The target was the carrier domain of the nonribosomal peptide synthase roqA from Penicillium rubens. Its binding site was a mostly helical surface with exposed hydrophobic side chains, an arginine, and a short loop bearing an aspartate.

Target sequence: KPTTEQERFVRASFATALSLNEEAIGMDDSFFALGGDSITAMRVLTLCRRRNMAISMQEFLSKNTVTLFCKHVILIQ

Starting antibody Fv: VH: EVQLLESGGGLVQPGGSLRLSCAASGFTLSKYDMAWVRQAPGKGLEWVSLLTVFGNRGYYADSVKGRFTISRDNSKNTLFLQMNRLRVEDTAVYFCVRQLSIASLVFGLWGRGTLVTVSS VL: DIQMTQSPSTLSASVGDRVTMTCRASQTIYKNLAWYQQKPGKAPKLLIYQASTLQSGIPSRFSGSGSGTEFTLTISSLQPDDVATYYCQQVDDGFTFGLGTKVEIK

The predicted pose of the binder on its target:
Amino acid sequence: KPTTEQERFVRASFATALSLNEEAIGMDDSFFALGGDSITAMRVLTLCRRRNMAISMQEFLSKNTVTLFCKHVILIQ
Amino acid sequence: EVQLLESGGGLVQPGGSLRLSCAASGFTLSKYDMAWVRQAPGKGLEWVSLLTVFGNRGYYADSVKGRFTISRDNSKNTLFLQMNRLRVEDTAVYFCVRQLSIASLVFGLWGRGTLVTVSS
Amino acid sequence: DIQMTQSPSTLSASVGDRVTMTCRASQTIYKNLAWYQQKPGKAPKLLIYQASTLQSGIPSRFSGSGSGTEFTLTISSLQPDDVATYYCQQVDDGFTFGLGTKVEIK
Repeated sequence: KPTTEQERFVRASFATALSLNEEAIGMDDSFFALGGDSITAMRVLTLCRRRNMAISMQEFLSKNTVTLFCKHVILIQ
Repeated sequence: EVQLLESGGGLVQPGGSLRLSCAASGFTLSKYDMAWVRQAPGKGLEWVSLLTVFGNRGYYADSVKGRFTISRDNSKNTLFLQMNRLRVEDTAVYFCVRQLSIASLVFGLWGRGTLVTVSS
Repeated sequence: DIQMTQSPSTLSASVGDRVTMTCRASQTIYKNLAWYQQKPGKAPKLLIYQASTLQSGIPSRFSGSGSGTEFTLTISSLQPDDVATYYCQQVDDGFTFGLGTKVEIK
């Protein structure tokens, strides 16, 4: 279960990019195991930048769960 | 040595079909996002289609959606572009391209291109 | 859709000159911009990605700068081998190319 605002937003971003309900997104489910690809990953990164949360595609490929994303995201201006 | 070699271009009438092939050597095609980019004579570059490694999903520019299909045959290490209901504005050199790396969607490796001419 | 505008359309300079060309995006693309070189009759070649990272094997006279909506490609000392058309490409949302800047030697 998400416990922070960042976790809630990242989970919602996964859901939006994958066209899934947020309830279907476990905090430790791999984005790519849920059916993600490089194009949907690009969408997640773009959505998160709107909230000034940045992570590189290289980092996202290995940090690909909501939990891991939030541990490694950088807050930008 | 990594290479991409396109084939299958030629002259076709409007409404016709062609299938382009892109043979990859020096790397395993199924481990990279692959794409097609075209260039009309005397014009700039236009992205046409991309096939993702994760999910094996095809993506298309609006101008070709519903008419073109990107696919691959892993046993032949070959990418394809099936082009149906061709129009005069599809006339172009078609380049097969590979992403620079698994982490980068820019086009790092290009074939030499194959010319498709759609004319009566 | 993100529009990419390149200027100038054509640029003439002498060997040894510093040459700059620009690429403007219709909305922020952060640093998600690439530059390609294309010589007549040949396929494009990747020069720069992430706005400023020089691709392996590209001469150091090429450099890129910018972020957001404004980007610049610079050739510090133009060589005859640099006669080509240069394209920018955004990879933030889709894969849109600019129309190109043709570089000639006078």

Every structure here was predicted, and each reported effect rests on a computed assessment of the interface, not a measurement. Antibody residues carry H: or L: for the heavy or light chain and are numbered sequentially along each; target residues have no prefix.

At the start, H:T52 and H:Y59 hydrogen-bonded to the loop residue D37, and H:D33 to S38. H:L50, H:L105 and L:F95 covered the I39 and M42 patch, while L:Y30 and L:D92 met R49. This design was the first reference, meaning the best so far, on which each trial was built and judged.

Trial 1 combined T to S at position H:52 with A to N at position H:103. The threonine had bonded to D37, and the alanine had rested against Q58. For predicted binding, the pair was very harmful. No reliable placement of the antibody emerged, so there were no contacts to explain the loss or single out either mutation.

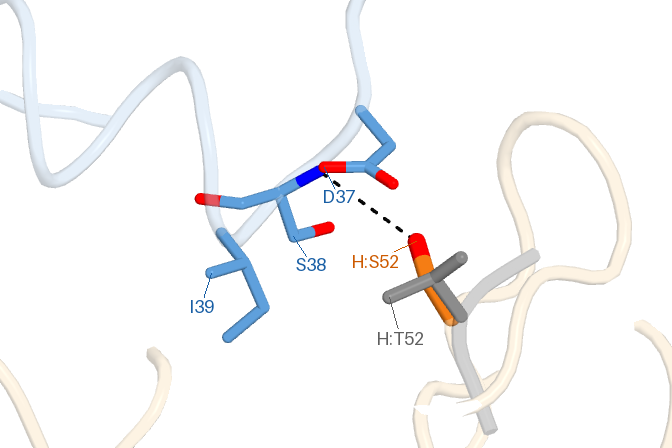
T to S at H:52, with the old side chain gray, the new one orange, and target residues D37, S38 and I39 blue. Here and below, any dashes link polar atoms that lie close in one sampled model; the description keeps to bonds found in a majority of the models.

Trial 2 looked at G to S at position H:55, where the glycine had no consistent contact with the target. The predicted call was no effect on binding. The serine hydrogen-bonded to D37 and H:F54 reached L61, but these additions were evidently not enough to displace the reference.

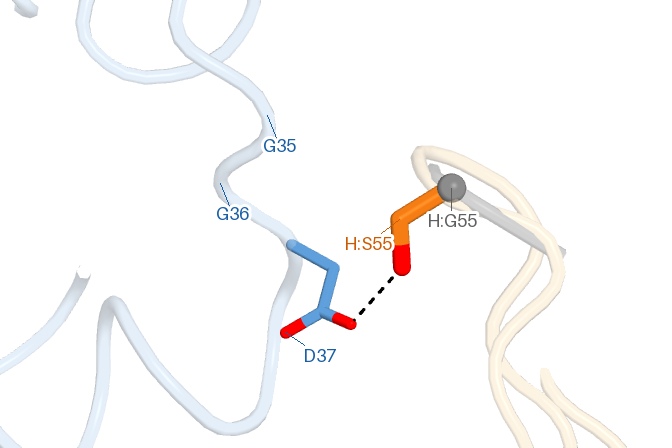
G to S at H:55, beside target residues G35, G36 and D37.

Trial 3 made G to L at position L:94, where the glycine only grazed M42. This variant showed a gain in predicted affinity and became the reference. The leucine settled against I39, and L:D92 picked up a hydrogen bond to T46. Burying more of the hydrophobic I39 probably accounted for the gain.

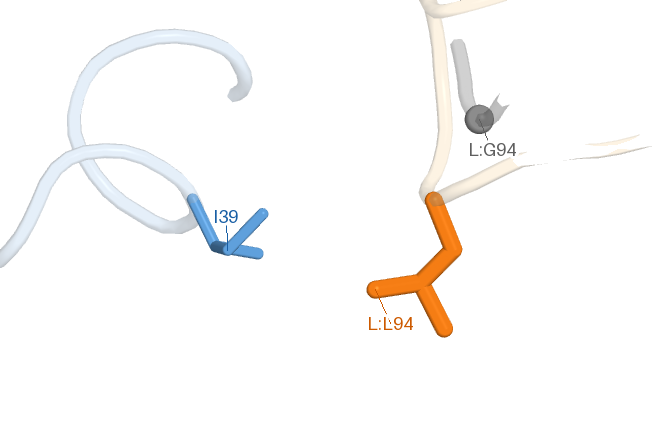
G to L at L:94, with target residue I39.

Trial 4 changed L to M at position H:105, whose leucine lay against I39 and M42. Relative to the reference, modelled complex formation seemed unaffected. The methionine kept M42 and exchanged I39 for S38, while L:D92 formed a salt bridge with R49. It looked like an even trade between similar side chains, and the leucine stayed.

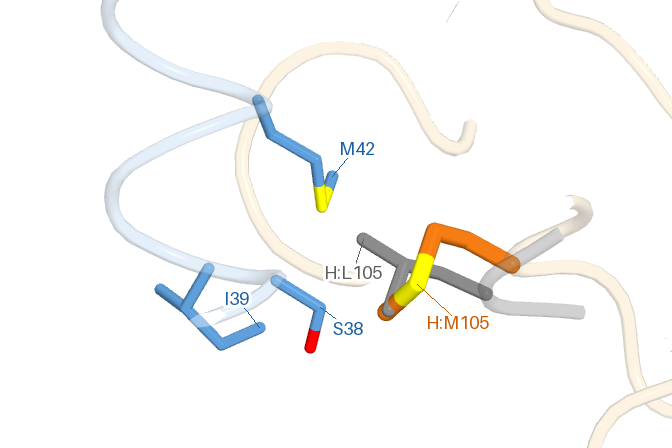
L to M at H:105, with target residues S38, I39 and M42.

Trial 5 paired F to M at position H:54 with D to Y at position L:92. The phenylalanine had covered F32 and D37, and the aspartate had hydrogen-bonded to T46. For predicted binding, the pair was inconsequential, and it was not kept. The methionine covered the same residues, the tyrosine leaned on T46, and H:L105 lost M42. Either both mutations were tolerated or their effects cancelled.

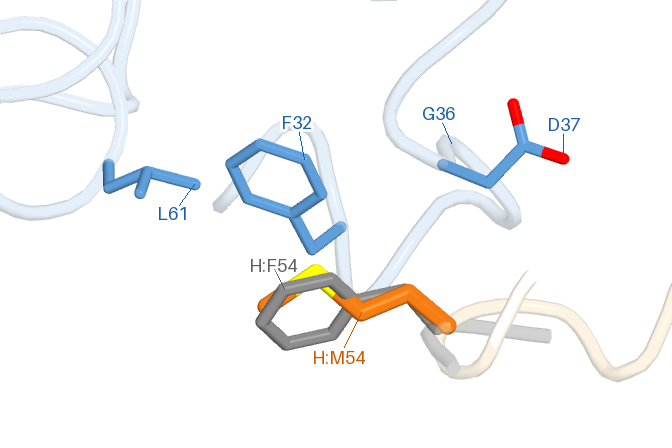
F to M at H:54, with target residues F32, G36, D37 and L61.

Trial 6 revisited F to M at position H:54, now with Y to D at position L:30. The phenylalanine had touched F32 and D37, and the tyrosine R49. The prediction was enhanced binding, and both mutations entered the reference. The methionine again preserved the old contacts, while the aspartate added a salt bridge to R49. That charge pairing was a plausible cause, though neither mutation was tested alone.

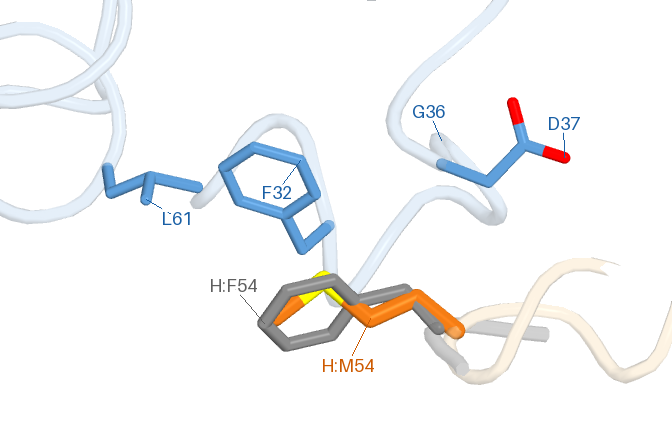
F to M at H:54, near target residues F32, G36, D37 and L61.

Trial 7 made T to N at position H:52 and D to Q at position L:92. The threonine had bonded to D37, and the aspartate to T46 and R49. The variant showed no real change in computed affinity and was set aside. The asparagine retained the D37 hydrogen bond, perhaps explaining its tolerance, and the glutamine simply touched T46. H:L105 gained S38, while H:M54 left F32 and D37 and H:R57 lost its bond to the G35 backbone.

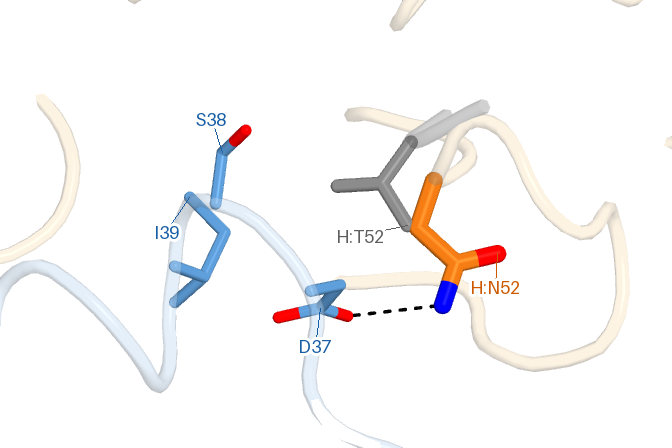
T to N at H:52, with target residues D37, S38 and I39.

Trial 8 joined D to N at position H:33 with L to F at position L:94. The aspartate had hydrogen-bonded to S38, and the leucine had covered I39. Relative to the reference, the pair seemed to disfavor the modelled complex. Both new residues kept those contacts and L:F95 gained M42, so the contacts did not explain the loss. The missing charge or the bulkier ring could have been responsible.

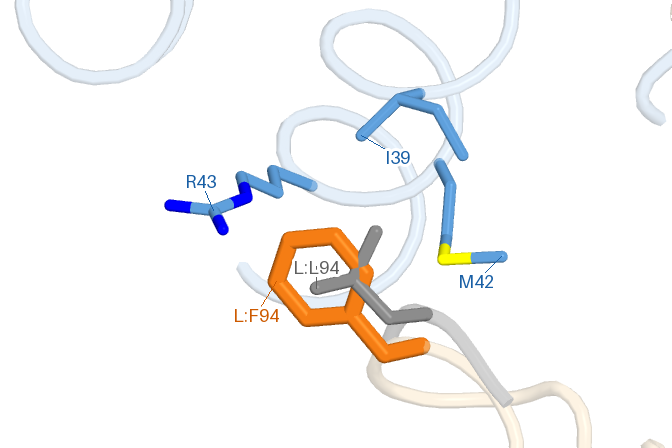
L to F at L:94, with target residues I39, M42 and R43.

Trial 9 combined G to S at position H:55 with D to L at position L:30. The glycine had brushed G36, and the aspartate had been salt-bridged to R49. For predicted binding, the pair was beneficial, and it became the reference. The serine hydrogen-bonded to D37 as H:R57 gave up its bonds to G35 and D37, and the leucine lay along R49. H:L105 also reached M57, and L:F95 reached M42. Since the serine alone had been neutral earlier, the gain may have needed the leucine or the intervening mutations. A salt bridge from L:30 was apparently dispensable.

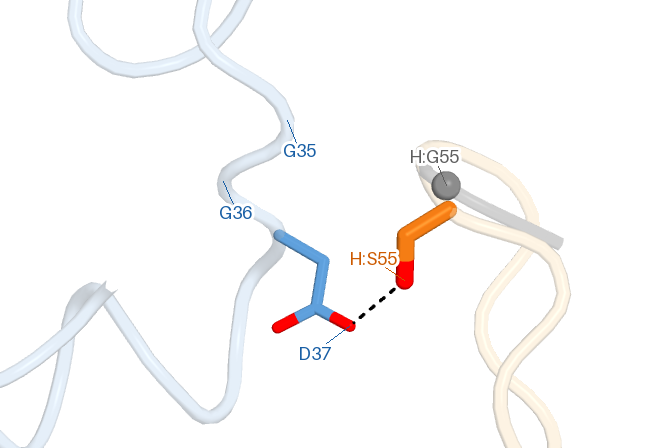
G to S at H:55, with target residues G35, G36 and D37.

Trial 10 looked at K to E at position L:31 and D to Y at position L:92. The lysine had no stable partner on the target, and the aspartate had paired with R49. The predicted call was unchanged binding, so the reference stood. The glutamate took over the salt bridge, possibly compensating for the aspartate, while the tyrosine met T46. H:M54 replaced H:I102 against L61, H:L105 lost M57, and L:F95 lost M42.

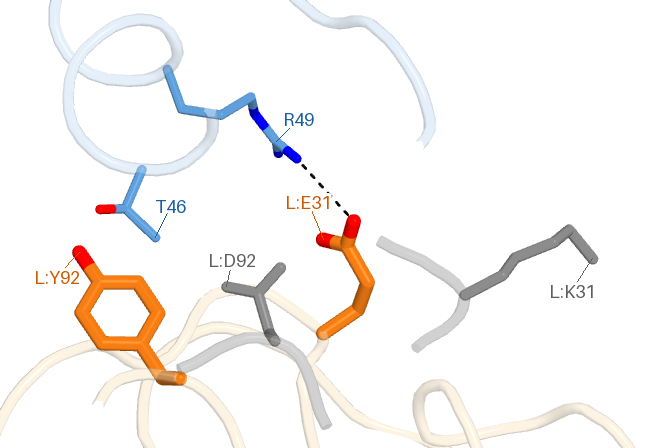
D to Y at L:92 and K to E at L:31, with target residues T46 and R49.

Trial 11 made R to T at position H:57 and Q to L at position L:50. The arginine now only skimmed D37, and the glutamine had no lasting target contact. This variant gave essentially no change in predicted affinity and was dropped. The replacements were just as uninvolved, suggesting that both positions were peripheral in this reference.

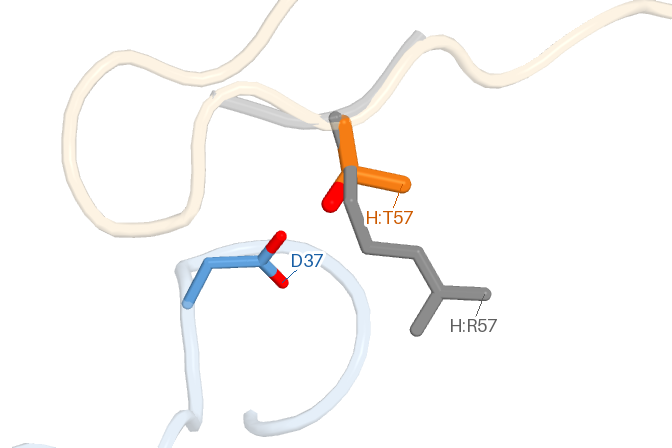
R to T at H:57, with target residue D37.

Trial 12 paired T to I at position H:52 with L to I at position L:30. The threonine had bonded to D37, and the leucine had flanked R49. Against the reference, the pair seemed to strongly disfavor the predicted complex. L:I30 still touched R49, but H:I52 sat against D37 without a hydrogen bond. H:D33 also lost its bond to S38, and H:M54 left F32 and D37. I suspected the cost of covering a carboxylate with a nonpolar group, although L:I30 could have contributed.

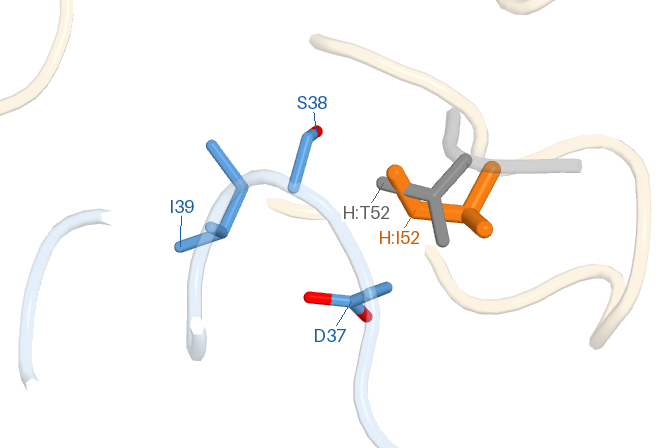
T to I at H:52, with target residues D37, S38 and I39.

Trial 13 combined L to Q at position H:105 with L to G at position L:94. The first leucine had contacted M42 and M57, the second I39. For computed binding, the pair made little difference, and both leucines stayed. The glutamine held M42, the glycine hardly reached it, and L:D93 gained T46. Given trial 3, this was surprising; the glutamine or the new T46 contact may have offset the loss at I39.

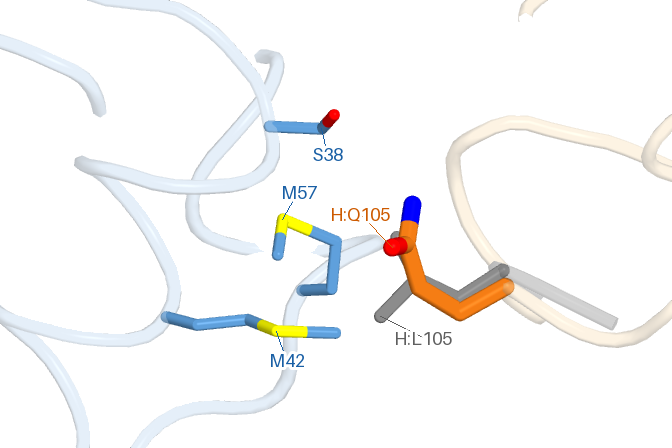
L to Q at H:105, with target residues S38, M42 and M57.

Trial 14 examined D to Q at position L:93 and F to I at position L:95. The aspartate had only grazed M42 and T46, whereas the phenylalanine had pressed against I39 and M42. The prediction was sharply reduced binding. The glutamine remained marginal, the isoleucine made no consistent contact, and H:L105 lost M57. Removing the ring from the hydrophobic patch was the likelier cause, since isoleucine has a shorter reach.

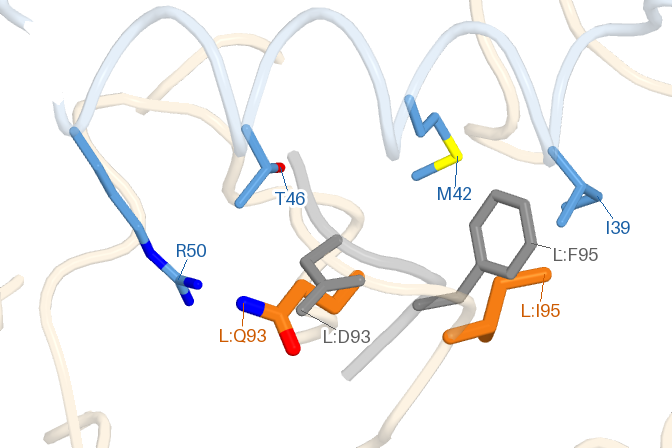
D to Q at L:93 and F to I at L:95, with target residues I39, M42, T46 and R50.

Trial 15 made T to S at position H:52 and Y to G at position H:59. Both old residues had hydrogen-bonded to D37, and the tyrosine had also covered I39. The variant showed a loss in predicted affinity. The serine touched D37 without bonding and the glycine offered no stable contact, though H:R57 regained the G35 backbone. Depriving D37 of hydrogen bonds and uncovering I39 probably both mattered.

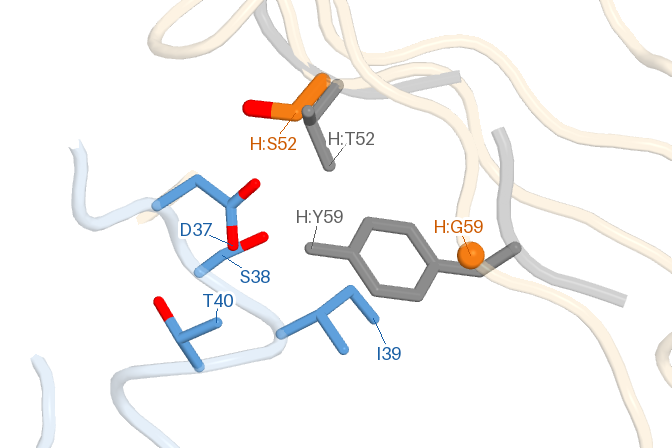
T to S at H:52 and Y to G at H:59, with target residues D37, S38, I39 and T40.

The best design came from trial 9, with a confidently modelled interface and far better predicted binding than the start. It carried F to M at H:54, G to S at H:55, Y to L at L:30 and G to L at L:94.

Final sequence: VH: EVQLLESGGGLVQPGGSLRLSCAASGFTLSKYDMAWVRQAPGKGLEWVSLLTVMSNRGYYADSVKGRFTISRDNSKNTLFLQMNRLRVEDTAVYFCVRQLSIASLVFGLWGRGTLVTVSS VL: DIQMTQSPSTLSASVGDRVTMTCRASQTILKNLAWYQQKPGKAPKLLIYQASTLQSGIPSRFSGSGSGTEFTLTISSLQPDDVATYYCQQVDDLFTFGLGTKVEIK

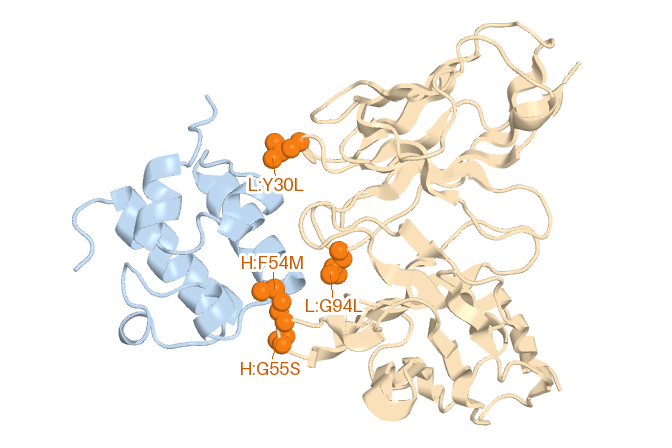
The whole final complex, with the target pale blue, the binder pale orange, and side chains that differ from the start as orange spheres.

Overall, the predictions favored a binder that met D37 and S38 with polar groups and the neighboring helices with hydrophobic ones. D37 was served by hydrogen-bond donors: threonine at H:52 (asparagine seemed tolerable), serine at H:55 and tyrosine at H:59. Aspartate at H:33 held S38, and methionine or phenylalanine at H:54 covered F32. The I39, M42 and M57 surface suited phenylalanine at L:95 and leucines at H:50, L:94 and H:105, although the last two could be replaced together. R49 was well served by leucine at L:30 with an acidic residue nearby, but no particular salt bridge appeared essential. The things to avoid, all inferred from paired mutations, were serine or isoleucine at H:52, loss of the rings at H:59 or L:95, and asparagine at H:33 together with phenylalanine at L:94.